Target, an NlpC/P60 domain-containing protein: MPWHIVNPNTENWGYCKPEGFKLPYVGREFSHGVVDCYSLCRDWYRRELGLELRNYPRRDKWWEHGENLYLENFEKEGFRQIPIAELQRGDALLMQLVSPVPNHAAIYLGDQQVLHHVQGRLSSRDVYGGYYLKNTACALRHESR

Starting design, a 69-residue minibinder: NNRRRKLRFVKRLARRLLRRTSDPDNRIMLRIVLDMSEDASDEKIVYAKRKIKEGFGGTEEQFRAIAAQ

Here is the predicted structure of the unmutated complex.
Amino acid sequence: MPWHIVNPNTENWGYCKPEGFKLPYVGREFSHGVVDCYSLCRDWYRRELGLELRNYPRRDKWWEHGENLYLENFEKEGFRQIPIAELQRGDALLMQLVSPVPNHAAIYLGDQQVLHHVQGRLSSRDVYGGYYLKNTACALRHESR
Amino acid sequence: NNRRRKLRFVKRLARRLLRRTSDPDNRIMLRIVLDMSEDASDEKIVYAKRKIKEGFGGTEEQFRAIAAQ
């Protein structure tokens, strides 16, 4: 049945509603440049804080081609580096996951948890410690908060 | 080709080590290595092998022996 069979009582012919679909934060399948670590962070900041981060064009594995997109652009997006000891919910963490430059971004959720999307995995909440802490390049806070 | 042979070696090494370690940090690192793209560059492959060596210690010959088993 096509979506044309919509509730006629709403006067909403609504086969293309303006709200769009919102992906859950957890359980996303990774698709580089589309549904990846950065897109999850962009969604979180937009939904939770009303911050619109630029959707930077990015090649698959851009960090393997001499690009350093996270370090080159976080200040332009209004982030400043903070000490890890001062982490609060809503801070971003840039990490080097088997990479000579930061190739991964996570959102600190508080209580030693991060929300992130590691390549090859579903997006998840993980404990912030151990490997992720050891491979954190910097912590970032947006200037609006 | 030579790059693909190197990638298969590093992934085989990672698989064998993953079955043998309970260290949670090494397990995370090894899973990331196993998820490397089939078109990973030579530089990325060399870097991944170096990170395995840093996490586990050992010599090149020990790693070749492990991967050959």

The site combined target loops, around K61 and L97 to P100, with helical residues such as E64, Y131 and Y132. The binder's second helix laid I28, M29, I32 and V33 across the target's two tyrosines, L97 and V98, while its third helix contributed K44 and Y47. All structures and binding effects here came from computation, with nothing measured.

The first candidate, V33->F, came out behind the starting design in the prediction. The binder's valine had rested against target V98, and with phenylalanine no reliable pose emerged. The ring may have been too bulky for that spot.

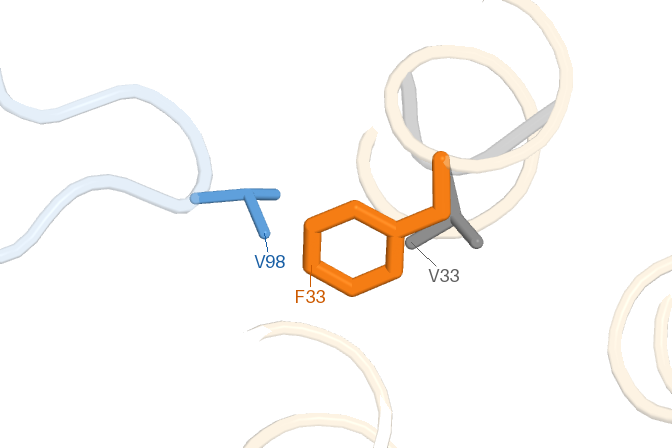
V33->F beside target V98, overlaid on the earlier pose, with the old side chain in gray, the new one in orange and target residues in blue. Each close-up shows one of several predicted models, with close polar atoms joined by dashes; the description keeps to bonds found in a majority of the models.

D25->H/D35->A was computed to be unfavorable, and its placement on the target was uncertain. Binder D25 had touched target G130 and Y131, hydrogen-bonded to the Y131 backbone and formed a salt bridge with K134, whereas binder D35 only grazed Q119 and G120. Position 25 had more to lose, but the pairing left the cause open.

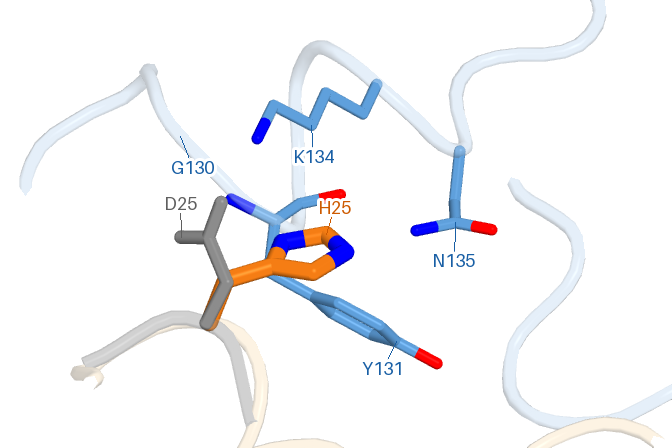
D25->H overlaid on the earlier pose, with target G130, Y131, K134 and N135.

D25->K also scored below the baseline, again without a dependable pose. Lysine cannot accept a hydrogen bond as aspartate does, and it would bring positive charge toward target K134. Either could explain the result.

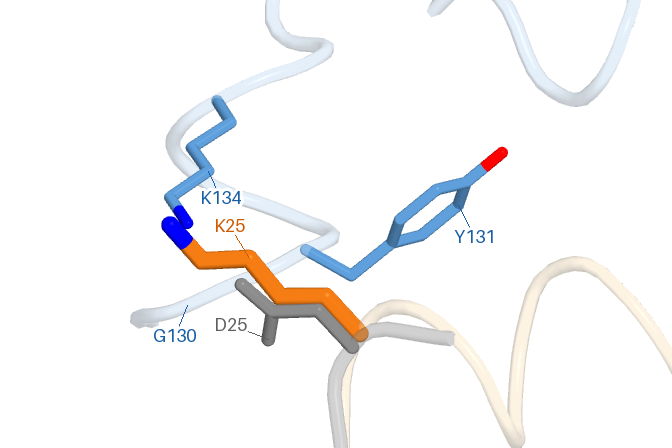
D25->K overlaid on the earlier pose, with target G130, Y131 and K134.

D35->M was a predicted loss. The binder's aspartate had hardly reached target Q119 and G120, yet the methionine version could not be placed with confidence. Such faint contacts did not explain the outcome.

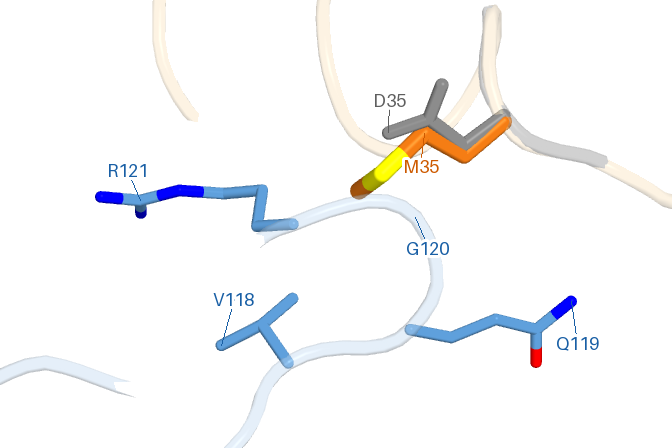
D35->M overlaid on the earlier pose, near target V118, Q119, G120 and R121.

S37->A/K53->L came out ahead in the prediction and became the baseline. In the binder's loop, S37 had leaned on target K61, while A37 made a backbone hydrogen bond to target E64. Binder K44 lost its salt bridge to that same glutamate, and position 53 had no consistent target contact before or after. The loop seemed to have settled differently, though neither substitution could be credited alone.

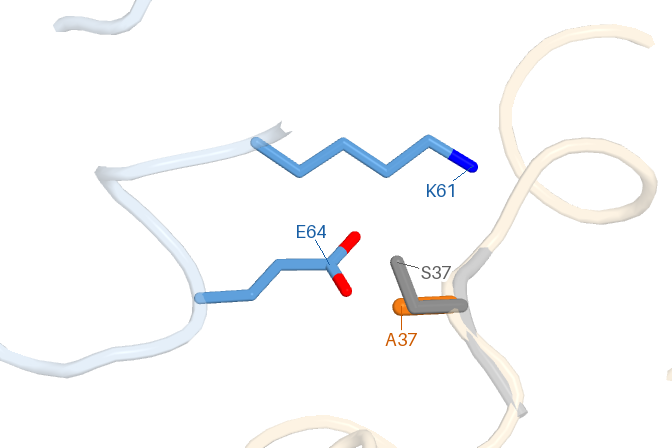
S37->A with target K61 and E64, the old binder overlaid on the new pose.

I28->V scored below this new baseline. Valine still touched target Y131 and Y132, but binder A37 lost its backbone bond to E64. With one carbon fewer, the side chain may have filled the space against the rings less well and let the binder shift.

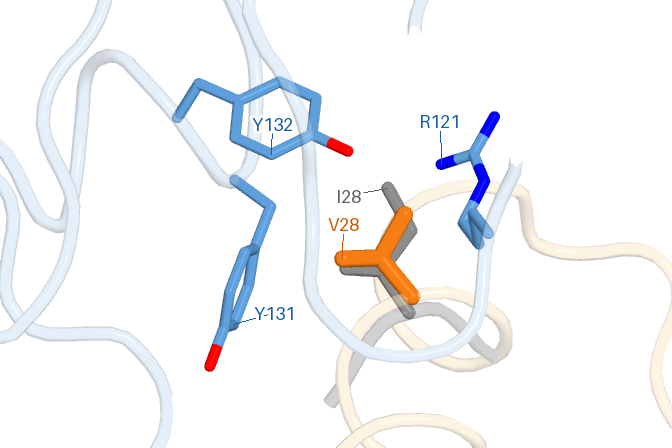
I28->V with target R121, Y131 and Y132.

D25->N/Y47->F was computed to be unfavorable and left the pose in doubt. It removed the charge from binder position 25, near target K134, and the hydroxyl from binder Y47, which had lain along V98, S99 and P100 and hydrogen-bonded to the S99 backbone. Both substitutions preserved shape while altering polar chemistry, and either might have been responsible.

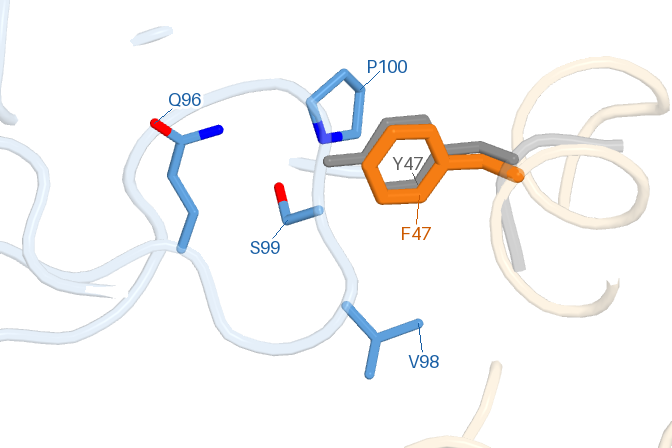
Y47->F with target Q96, V98, S99 and P100.

K44->N produced a large predicted gain and was carried forward. The lysine, by then without its salt bridge, had simply rested against target E64. Asparagine kept that contact, added one with P100 and hydrogen-bonded to the backbone of W63. Elsewhere, binder M29 reached target V98, D39 met H65 and A40 met E64, while D39 no longer sat close to E64's like charge. A short amide probably let this part of the binder seat more snugly than a long, flexible lysine had.

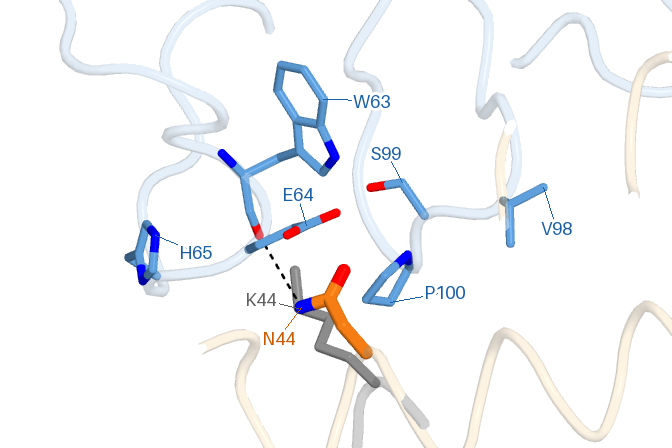
K44->N among target W63, E64, H65, V98, S99 and P100.

V33->I/A48->E fell far behind in the prediction, with no trustworthy pose. Binder V33 had sat against target V98, which A48 only brushed. Both replacements were larger, and one brought a charge toward a hydrophobic side chain, so crowding and an awkwardly placed carboxylate were both plausible causes.

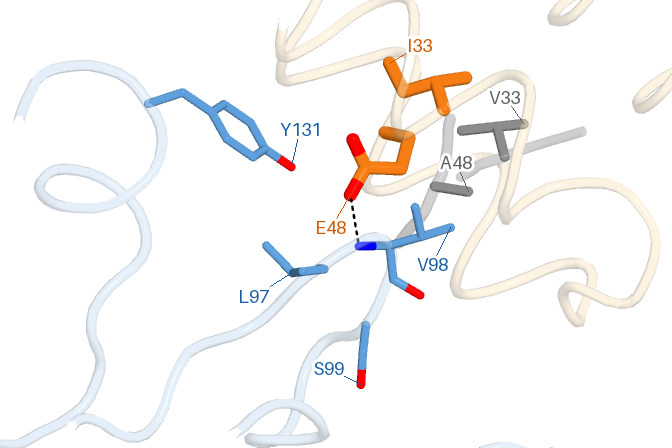
V33->I/A48->E with target L97, V98, S99 and Y131.

For I28->R/V33->I, the predicted loss was also large and the binding mode unresolved. A long, charged arginine replaced the binder's hydrophobic contact with target Y131 and Y132, and position 33 again grew beside V98. Every candidate that enlarged V33 had scored lower, suggesting limited room, although isoleucine was never tried there alone.

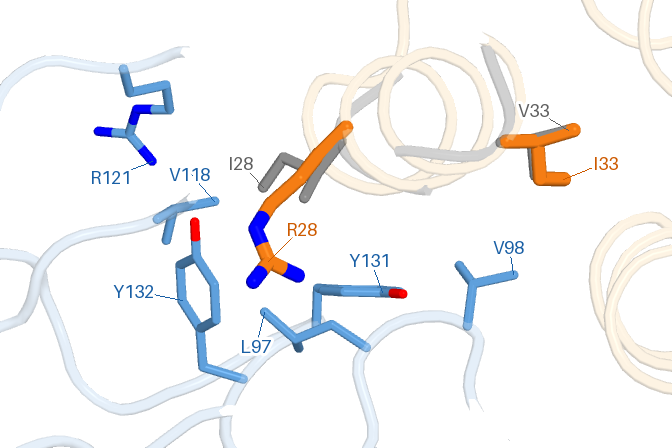
I28->R/V33->I overlaid on the earlier pose, with target L97, V98, R121, Y131 and Y132.

A37->S scored above the baseline and was kept, restoring the binder's original residue. Serine retained alanine's backbone hydrogen bond to target E64 and added a side-chain bond, which apparently outweighed binder D39 moving back near E64's negative charge. In the starting design this serine had touched K61 instead, so its value likely depended on how the loop sat.

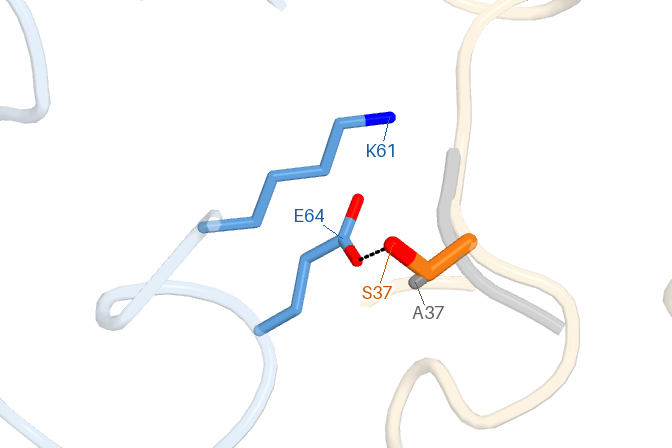
A37->S with target K61 and E64.

D35->E made essentially no difference to the prediction and was not adopted. Binder D35 by now had a backbone hydrogen bond to target K61. Glutamate preserved it and also reached Q119, touching it and forming a hydrogen bond. Perhaps that bond only repaid the cost of immobilizing a longer side chain and displacing water.

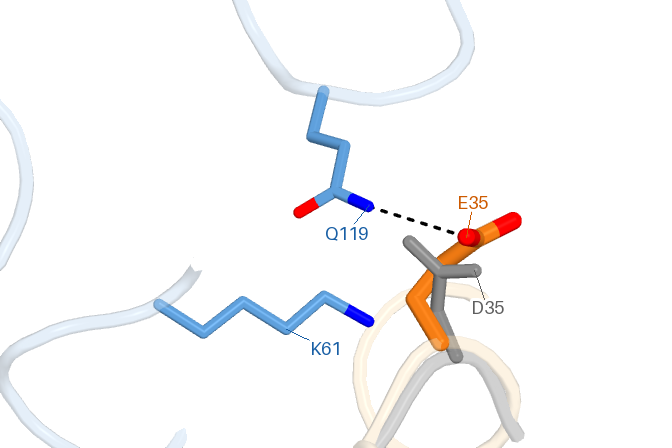
D35->E with target K61 and Q119.

S41->A/F63->L was computed to be favorable, and both substitutions joined the baseline. Binder position 41 gave up the serine's side-chain hydrogen bond to the backbone of target E64 but kept the bond between the two backbones. Binder D39 again moved clear of E64's like charge. Position 63, in the binder's fourth helix, made no lasting target contact in either form. Reduced repulsion may have helped, as might a change within the binder's own fold, but the two substitutions were not separated.

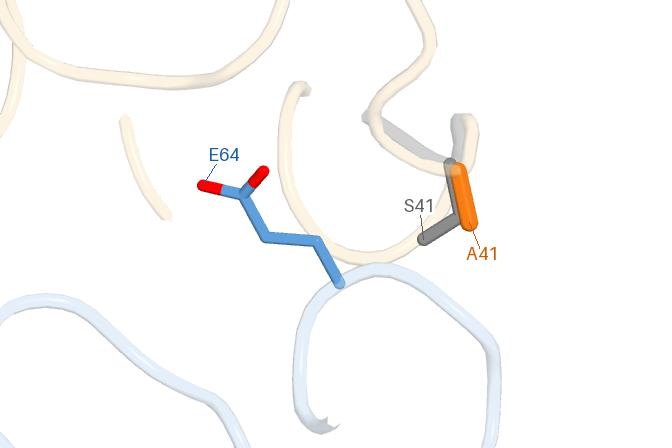
S41->A beside target E64.

S37->G/N44->S came out behind in the prediction. Glycine kept only the backbone bond to target E64. Serine at 44 lost the hydrogen bond to W63 and barely reached W63, E64 or P100. Binder Y47 also lost a hydrogen bond it had acquired to target Q96, while binder D35 gained a backbone bond to Q119. Trimming both side chains probably loosened the hold around E64, with the share of each unknown.

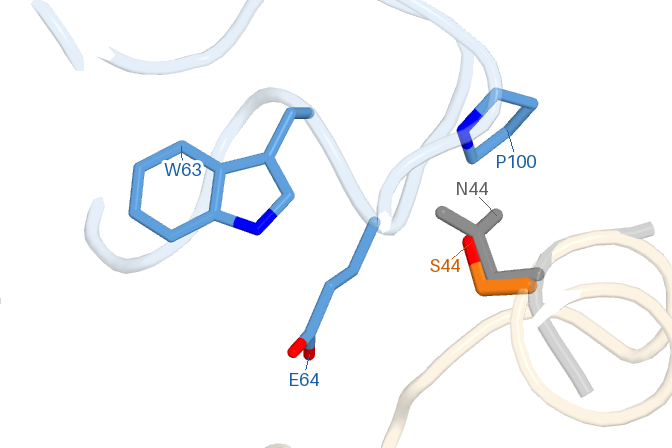
N44->S with target W63, E64 and P100.

M29->K was a predicted loss. Binder M29 had lain against target Y131, and lysine touched both Y131 and V98, but the bond from binder Y47 to Q96 disappeared. A charged group likely suited this hydrophobic surface less well than methionine, despite its wider reach.

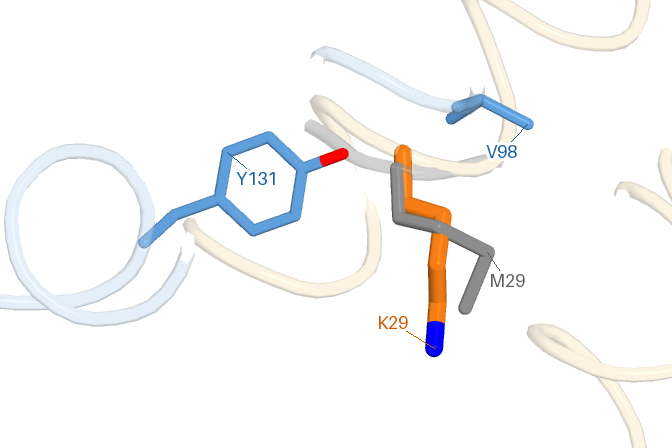
M29->K with target V98 and Y131.

D35->S scored about level with the baseline, so the aspartate stayed. The binder's backbone hydrogen bond to target K61 survived, as it had with glutamate. In this pose, the main chain seemed to matter more than the choice among these polar side chains.

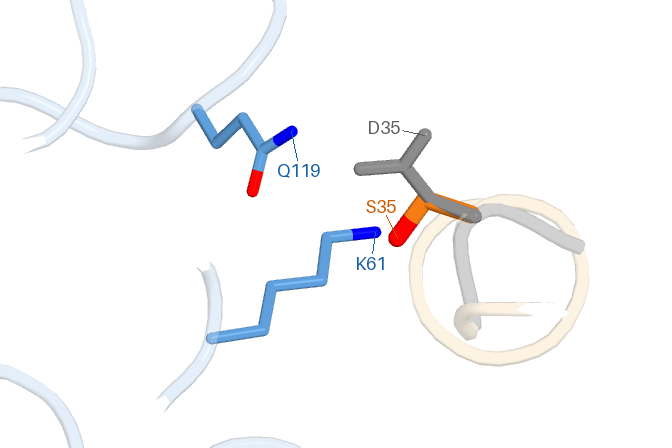
D35->S with target K61 and Q119.

The best design overall was the one reached with S41->A/F63->L. It differed from the start by S41->A/K44->N/K53->L/F63->L, with position 37 back at serine. It scored far above the starting design in the prediction, and its modelled interface was confident.

Final design: NNRRRKLRFVKRLARRLLRRTSDPDNRIMLRIVLDMSEDAADENIVYAKRKILEGFGGTEEQLRAIAAQ

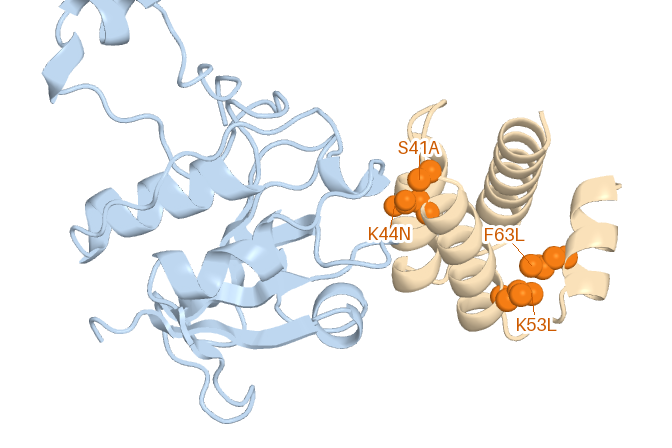
The final complex, with the target in pale blue, the binder in pale orange and side chains that differ from the start as orange spheres.

Taken together, the predictions favored a binder that met this target with a close-fitting hydrophobic face and short polar side chains beside it. Binder I28, M29, I32 and V33 covered target L97, V98, Y131 and Y132. Isoleucine was preferred to valine at 28, methionine to lysine at 29, and valine to phenylalanine at 33, while I32 was never varied. Aspartate at 25, bonded to the target's Y131 backbone, and tyrosine at 47, lying along V98 to P100 and bonded to Q96 and S99, were best left in place, though Y47 was only changed in a pair.

Around target W63 and E64, the predictions favored neutral hydrogen-bonding groups. Asparagine at binder position 44 gave the clearest computed gain, serine at 37 added a bond to E64, and alanine sufficed at 41, where the backbone made the bond. Position 35 accepted aspartate, glutamate or serine in the later baselines, whereas methionine had scored lower in the starting design. The changes to avoid, by these computations, were extra bulk or charge against the target's V98 and tyrosines, a positive charge at binder position 25, and trimming away the side chains that bonded to target W63 and E64 from positions 44 and 37.